Tuning a minibinder against an Actinomycetes protein

The starting design is a helical minibinder of 72 residues, and it lays its fourth helix across the target, an unannotated protein from an Actinomycetes bacterium. The target sequence may represent just one domain.

Target: MTEMSETEGSGETSGIDPIVLPGDSRLGATARLAISIHGVPAVRLGDTDVRFATRHAQLALYLLVIAGPEGIPADQLIATLWQGAVPKRAANSMRTMLWQIRRSLGQESWRLRRSRGMVLFDLDGVQLDFEPGSELRRDQILTGWAFRIPPAIQPLLIVAA

Starting design: SPEEYMKVILKMMKNMSPEELKLFGKALEAFFAKLEAALASGSKAEEDALDPDDMDDYLTQEFAYALHKASQ

Predicted complex (target, then binder):
């Protein structure tokens, strides 16, 4: 058992902590989630920039948003973020990253789901600077972010000639 | 293991209000229904997705969804 999973109680499972649950109005009752991917990307909840514990967590969210509601296979997301990782370490890293995203999103964490080997992000009601599922120019998005393109989103990205 | 499931469940319930506990009960029903279906189907992908090490993540997502639906 690793301390990274926060599962240690009497020495084995105490690392699992409750996350902030939906319905906590710390950011205001009606704050709207806004995600921009063009130029330097950002995530906002109302007037507040959403902060992420790691760049991996933030990048994963951007990739899921680009992929749209059909999501990204978990193994592709892992391969993008932790190239060459041992399967058990990759699974632990994925679990930690998903927890980090949920913590950053607070009330909006319900949007992040795992289902049938996919990771999904529900975009209903999210303010976006692009049309979900549309083709995007690679040189116009995620400025300042380097990443290998997951196969799931590769058809959506146009590389400039 | 059943013991690991119980530890996760009890830890999550520790700070819940009565209304949250009602919704968490629905999340538990949803999780165990998926687990039973995955075991019955023999689908390796669904069984792997319900790994006990991921139980807290699955319960959290179902509870978050239940709270969201309740707020609609």
């Amino acid at each position: 058992m690793t301390e990274m999973s926060e599962t240690e109680g009497s020495g084995e499972t105490s690392g699992i902590d409750p996350i902030v649950l939906p319905g906590d109005s710390r950011l205001g009752a009606t704050a709207r989630l806004a995600i921009s991917i063009h130029g330097v990307p950002a995530v906002r909840l109302g007037d507040t920039d959403v902060r992420f514990a790691t760049r991996h967590a933030q990048l994963a969210l951007y990739l899921l948003v680009i992929a749209g509601p059909e999501g990204i296979p978990a193994d592709q997301l892992i391969a993008t973020l932790w190239q060459g990782a041992v399967p058990k370490r990759a699974a632990n890293s994925m679990r930690t990253m998903l927890w980090q995203i949920r913590r950053s999103l607070g009330q909006e964490s319900w949007r992040l789901r795992r289902s049938r080997g996919m990771v999904l992000f529900d975009l209903d009601g999210v303010q976006l600077d692009f049309e979900p599922g549309s083709e995007l120019r690679r040189d116009q998005i995620l400025t300042g972010w380097a990443f290998r393109i997951p196969p799931a989103i590769q058809p959506l990205l146009i590389v400039a000639a | 293991s059943p013991e690991e499931y119980m530890k996760v469940i009890l830890k999550m319930m520790k700070n819940m209000s009565p209304e949250e506990l009602k919704l968490f009960g629905k999340a538990l029903e949803a999780f165990f229904a998926k687990l039973e279906a995955a075991l019955a189907s023999g689908s390796k992908a669904e069984e792997d997705a319900l790994d006990p090490d991921d139980m807290d993540d699955y319960l959290t997502q179902e509870f978050a969804y239940a709270l969201h639906k309740a707020s609609q």

The fourth helix begins with acidic side chains facing the target's Arg95, Arg102, Arg113 and Arg114. Further along, it rests on the target's Ile19, Leu21, Pro22 and Trp110. The first helix reaches target Ile16, and the third reaches target Arg116.

The structures and binding effects described here are all computed, and however plausible, none has been measured. Each round mutates the binder and compares the result with the reference, meaning the best design so far.

Q: Round 1 makes Glu62Asp in the fourth helix, where the glutamate forms a salt bridge with target Arg113. What does a shorter acid do?

A: It is expected to hurt badly, and the model can no longer place the binder with confidence. Aspartate keeps the charge but may fall short of the arginine, and it is less suited to a helix.

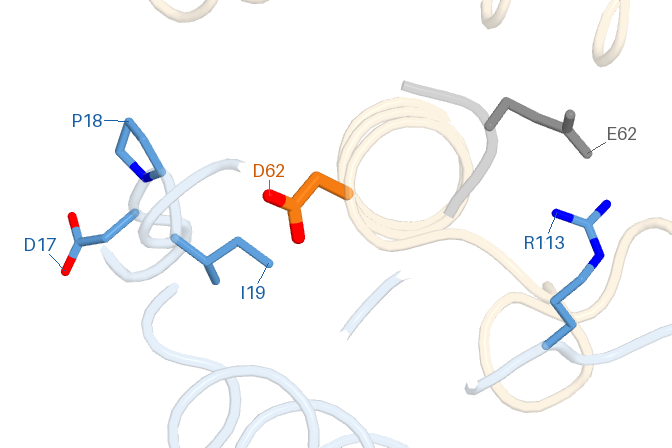
Glu62Asp overlaid on the reference pose near target Ile19 and Arg113, with the old side chain gray, the new one orange and target residues blue. Dashes in these pictures mark polar contacts in a single prediction; the discussion ignores those that don't recur across predictions.

Q: Round 2 tries Ala64Met+His68Ile. Both original residues lie against target Trp110, and the histidine also hydrogen-bonds to it. How does the pair fare?

A: The variant is predicted to bind far more weakly, with no reliable pose. Methionine may crowd the tryptophan, and isoleucine's side chain cannot hydrogen-bond. Either could be responsible.

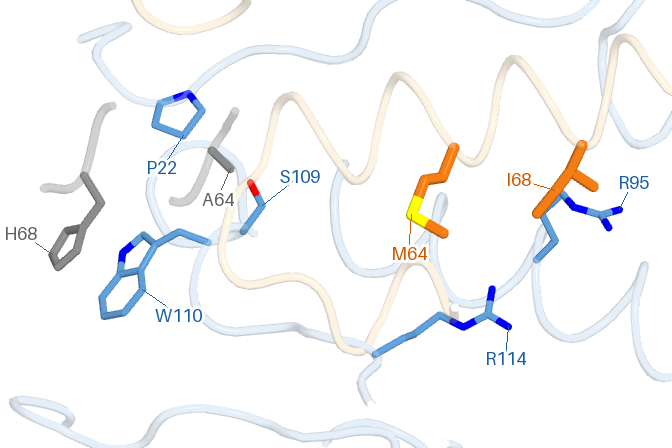
Ala64Met+His68Ile overlaid on the reference pose, with target Pro22, Ser109 and Trp110.

Q: Round 3 brings Glu46Asp+Asp53Pro. Glu46, in the third helix, forms a salt bridge with target Arg116, while the backbone of Asp53 hydrogen-bonds to target Arg95. What happens?

A: Much weaker binding is predicted, and the placement becomes uncertain. Proline could distort the start of the fourth helix, though this round cannot separate the two mutations.

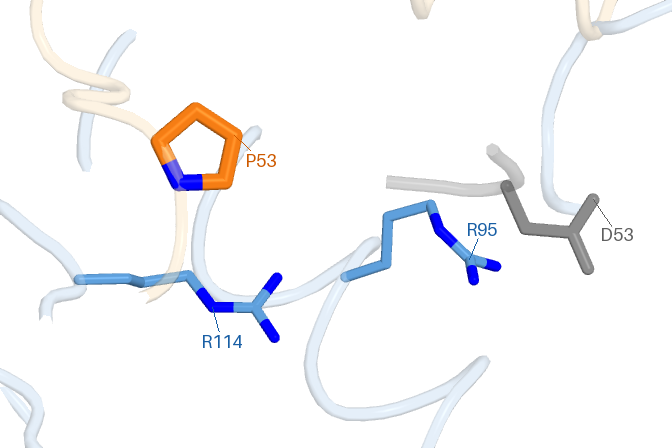
Asp53Pro overlaid on the reference pose, with target Arg95 and Arg114.

Q: In round 4, Asp57Tyr+Phe63His changes an acid paired with target Arg102 and Arg114, and a ring resting on target Leu21. What is the effect?

A: The pair is expected to hurt greatly, and no convincing complex emerges. Losing a negative charge between arginines could be costly, as could putting a more polar ring beside leucine.

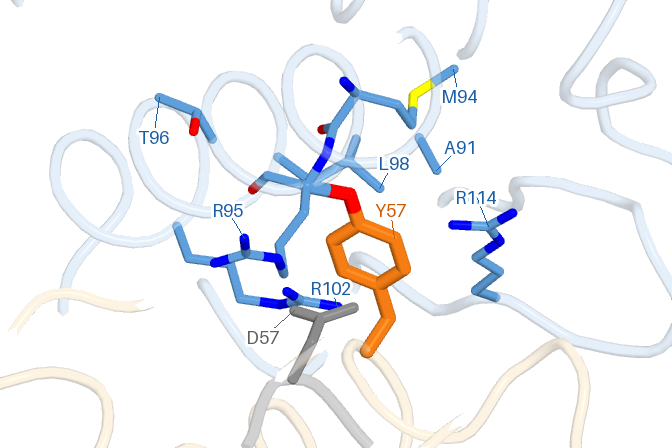
Asp57Tyr among target Arg95, Leu98, Arg102 and Arg114.

Q: Round 5 makes Phe63Met alone. Can methionine take over the contact with target Leu21?

A: Apparently not: predicted binding is far weaker, and the pose is unresolved. Methionine is also hydrophobic, so the size or rigidity of the ring probably matters.

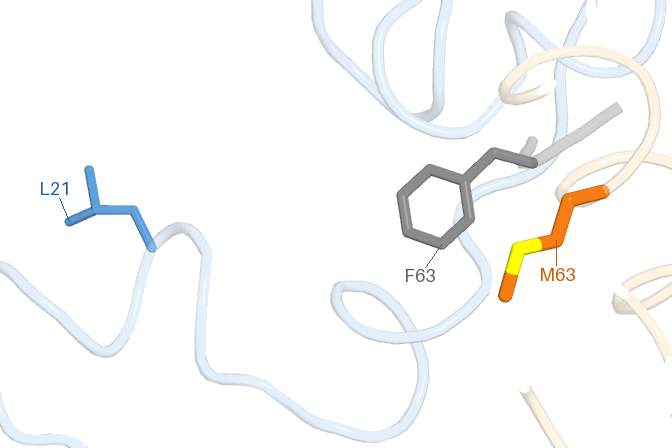
Phe63Met beside target Leu21.

Q: Round 6 combines Phe63Ala+His68Val, at the contacts with target Leu21 and Trp110 respectively. How do smaller side chains do?

A: They are expected to hurt severely, leaving no dependable binding mode. Both remove a ring and valine gives up a hydrogen bond, so the damage could come from either site.

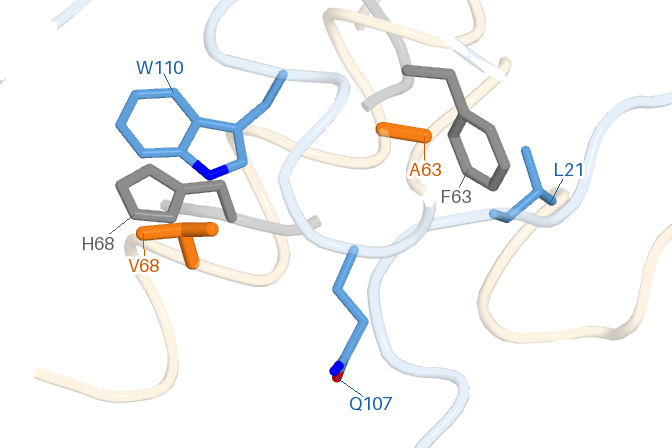
Phe63Ala+His68Val overlaid on the reference pose, with target Leu21, Gln107 and Trp110.

Q: Round 7 tests Tyr58Val in the fourth helix, where tyrosine leans on target Arg114. What follows?

A: This variant is predicted to bind much more weakly and has no trustworthy pose. Valine is short and branches next to the backbone, so it may both miss the arginine and unsettle the helix.

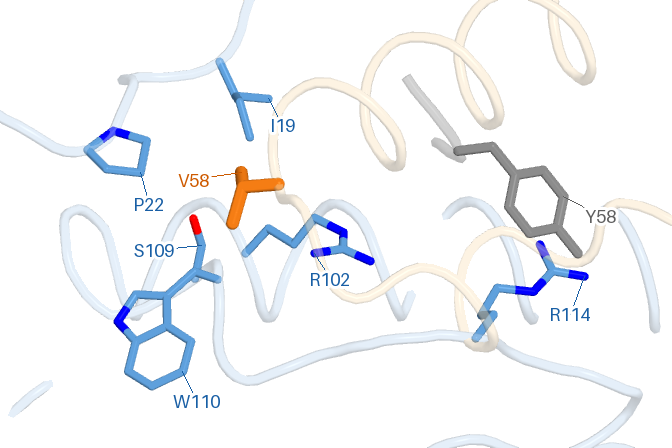
Tyr58Val overlaid on the reference pose, with target Arg102, Trp110 and Arg114.

Q: Round 8 pairs Ser43Asp+Glu46Asp. Ser43 sits in a loop without a lasting target contact, and Glu46 packs and pairs with target Arg116. Which way does it go?

A: The design is predicted to bind more tightly and becomes the reference. Asp43 makes no consistent contact and Asp46 only grazes Arg116, so the contacts don't explain the gain, though extra negative charge may suit this basic surface. Since Glu46Asp is tolerated here, proline becomes the likelier culprit in round 3.

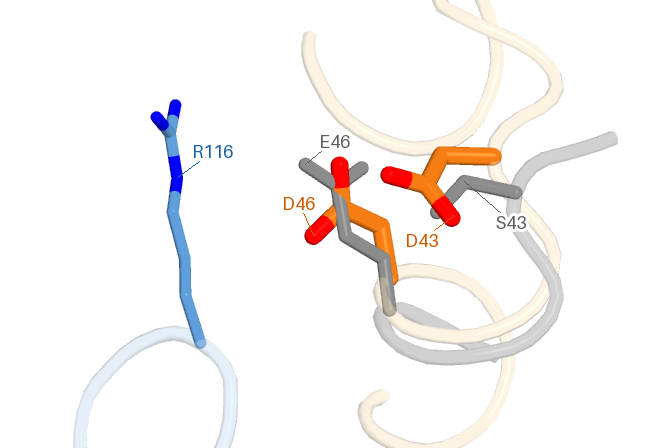
Ser43Asp+Glu46Asp near target Arg116.

Q: Round 9 tries Lys11Arg+Met16Gln. In the reference, Lys11 of the first helix touches target Asp17, while the binder's Met16, in a loop, has no regular partner on the target. What results?

A: The pair is expected to hurt, so it is dropped. Arg11 touches both Ile16 and Asp17 of the target, and Gln16 stays out of the interface. Those contacts offer no clear reason for the loss.

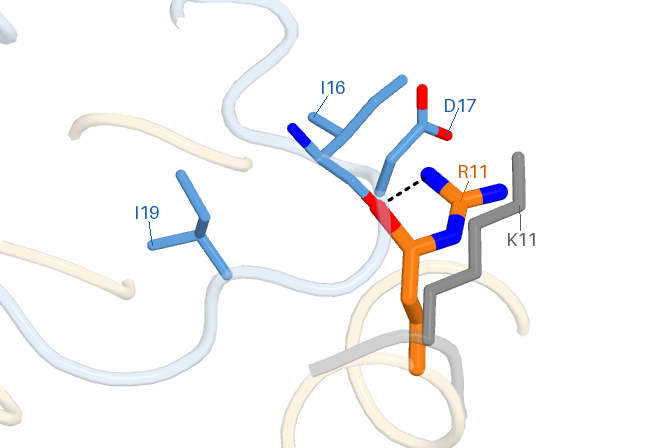
Lys11Arg beside target Ile16, Asp17 and Ile19.

Q: Round 10 makes Asp57Ser+Leu67Arg. Asp57 now forms a salt bridge with target Arg114, and Leu67 rests on target Pro22. How does this compare?

A: Far weaker binding is predicted, without a settled pose. Removing an acid and adding a base both plausibly work against an arginine-rich site, but neither is isolated.

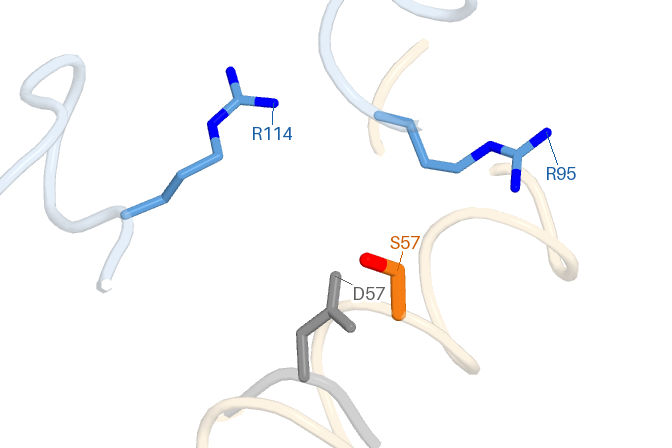
Asp57Ser with target Arg95 and Arg114.

Q: Round 11 introduces Lys44Pro+Asp54Asn. Lys44, at the start of the third helix, has no stable target contact, while Asp54 forms salt bridges with target Arg95 and Arg114. What is the verdict?

A: The pair is expected to help, and both mutations enter the reference. Asn54 hydrogen-bonds to the same arginines, and Pro44 stays clear of the target. Nearby, the binder's Asp43 and Asp46 gain salt bridges to Arg116, and its Asp48 gains one to Arg114. Proline often suits a helix's first turn and may position these acids, although the credit belongs to the pair.

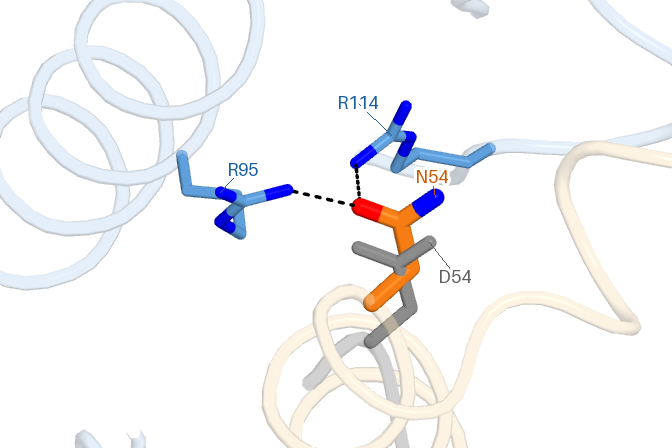
Asp54Asn with target Arg95 and Arg114.

Q: Round 12 applies Asp46Asn+Glu62Arg to the acids paired with target Arg116 and Arg113 respectively. What do the new side chains do?

A: They are expected to hurt a great deal, and the binder finds no clear position. Neither can keep its salt bridge, and Arg62 would probably be repelled by Arg113.

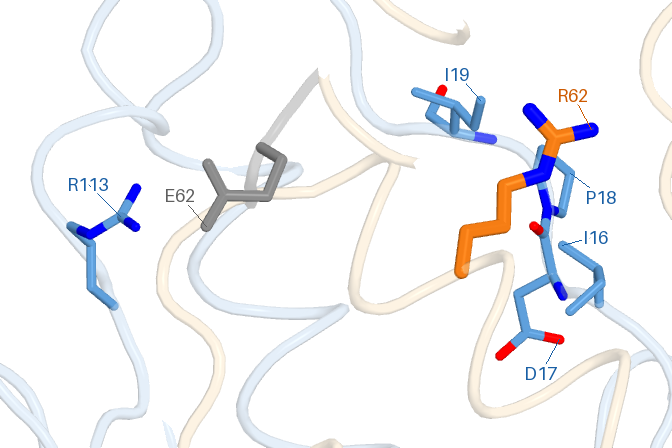
Glu62Arg overlaid on the reference pose, with target Asp17, Ile19 and Arg113.

Q: Round 13 tests Asp56Glu+Glu62Gly. Asp56 only brushes target Ile16, while Glu62 pairs with target Arg113. What comes of it?

A: The variant is predicted to bind far more weakly, and its docking is uncertain. Glycine removes the acid and tends to loosen helices. Asp56Glu may contribute, but every replacement of Glu62 so far has come with a large loss.

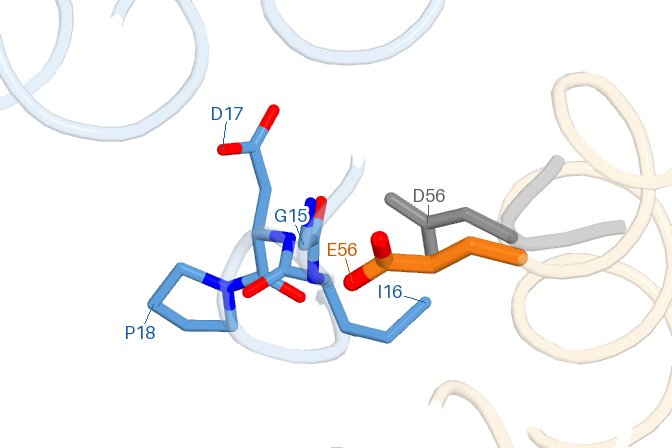
Asp56Glu overlaid on the reference pose, with target Ile16, Asp17 and Pro18.

Q: Round 14 makes Leu67Phe near the end of the fourth helix, where leucine now just skims target Leu21. What does a ring do here?

A: It is expected to hurt sharply, with no credible pose left. The ring may be too bulky for this edge of the interface, though such a light original contact explains little.

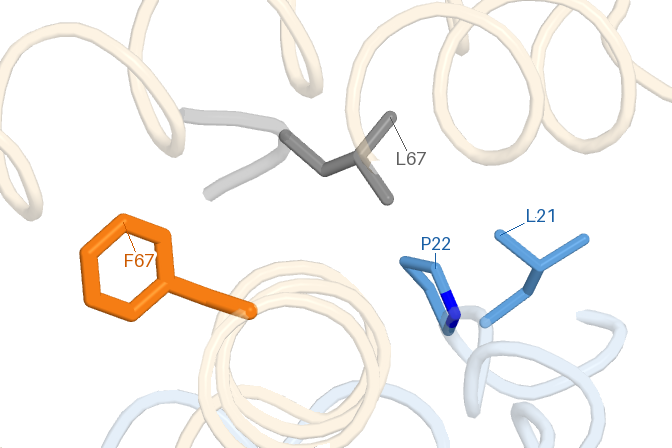
Leu67Phe overlaid on the reference pose, with target Leu21 and Pro22.

Q: Round 15 tries Gln61Trp. The glutamine lies along target Arg113 and hydrogen-bonds to the backbone of target Arg114. How does tryptophan fare?

A: Predicted binding is much weaker, and the complex is poorly defined. A large ring probably cannot fit against this target strand or reproduce the amide's hydrogen bond.

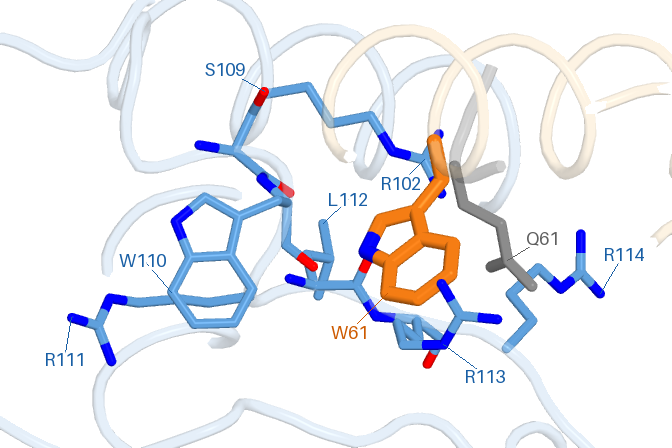
Gln61Trp overlaid on the reference pose, with target Arg102, Trp110, Arg113 and Arg114.

Q: Round 16 makes Lys26Ile in the second helix, at a position with no persistent target contact. Does it matter?

A: The design is predicted to bind more tightly, and Ile26 is carried forward. It makes no lasting contact either, so the effect is presumably indirect, perhaps through less positive charge or better packing within the binder.

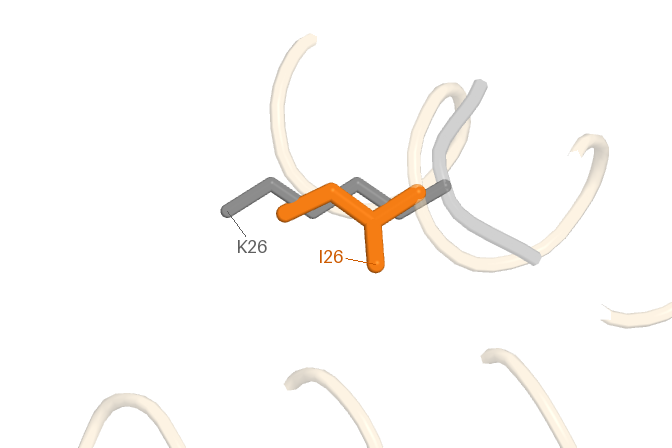
Lys26Ile, with no target residue close enough to be drawn.

Q: Round 17 returns to Phe63Met, with the phenylalanine still against target Leu21. What happens in the updated reference?

A: Once more it is expected to hurt badly. This time there is a pose: Met63 touches target Ile19 and Leu21, while the binder's Lys11 and Glu20 gain contacts with target Ile16 and Leu21 respectively. The added contacts don't account for the loss, so the ring may also support the binder's own fold.

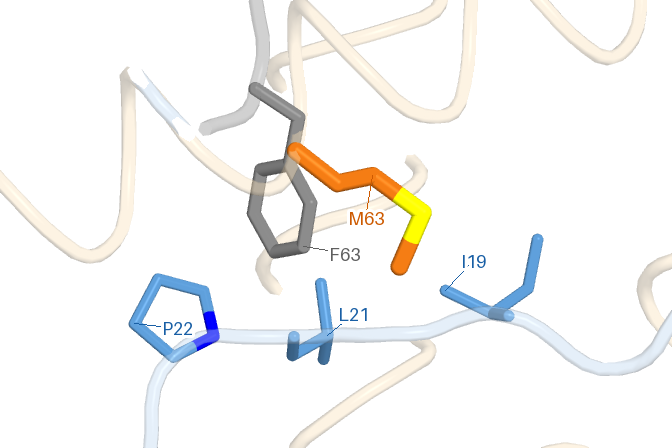
Phe63Met with target Ile19, Leu21 and Pro22.

Q: Round 18 combines Tyr58Leu+Leu67Gln. Tyr58 leans on target Arg114, and Leu67 sits against target Pro22 in this reference. How does the combination do?

A: It is expected to help and becomes the new reference. Leu58 keeps the contact with Arg114, while Gln67 lightly touches target Leu21. The binder's Asp53 regains its backbone hydrogen bond to target Arg95, and its Asp57 lets go of Arg95 and Arg114 to pair with Arg102. Leucine is longer than valine and more at home in a helix, which may explain the contrast with round 7, though Gln67 and the changed background could also matter.

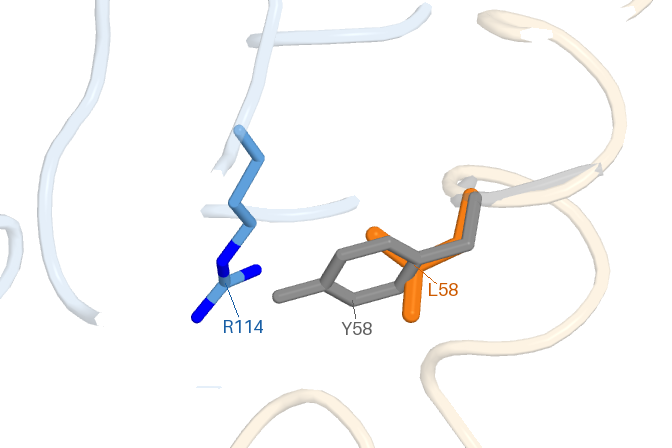
Tyr58Leu beside target Arg114.

That design is the best overall, carrying Lys26Ile+Ser43Asp+Lys44Pro+Glu46Asp+Asp54Asn+Tyr58Leu+Leu67Gln. It is predicted to bind far more tightly than the start, with a confidently modelled interface.

Final design: SPEEYMKVILKMMKNMSPEELKLFGIALEAFFAKLEAALASGDPADEDALDPDNMDDLLTQEFAYAQHKASQ

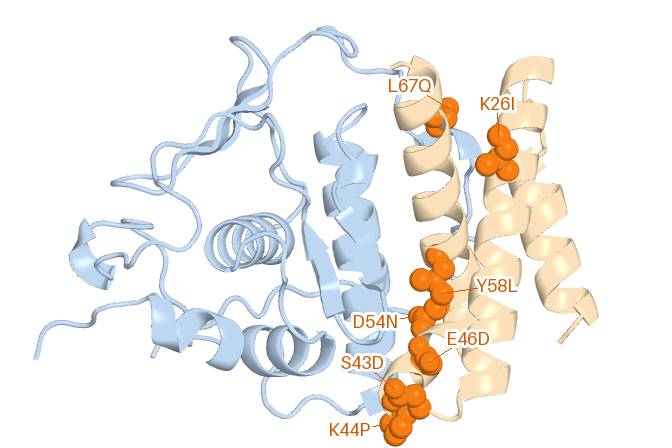
The whole final complex, with the target pale blue, the binder pale orange and side chains that differ from the start shown as orange spheres.

The predictions favor a binder that meets the target's arginines with well-placed acids: Asp43 and Asp46 for Arg116, Asp48 for Arg114, Asp57 for Arg102, and the full length of Glu62 for Arg113. A neutral amide serves at binder position 54, where it hydrogen-bonds to target Arg95. Gln61 supplies another amide for the backbone of target Arg114, and a helix-friendly leucine at 58 lies against that arginine.

Around target Trp110, the favored binder keeps a small Ala64, an aromatic Tyr65 and a hydrogen-bonding His68, although none was varied alone. It also keeps Phe63, even though that ring is not among the final design's main contacts, and it accepts glutamine at 67. The predictions argue against shortening Glu62, putting bulky rings at 61 or 67, and using valine at 58 or methionine at 63. Less directly, they also discourage proline at 53 and added positive charge facing the arginines.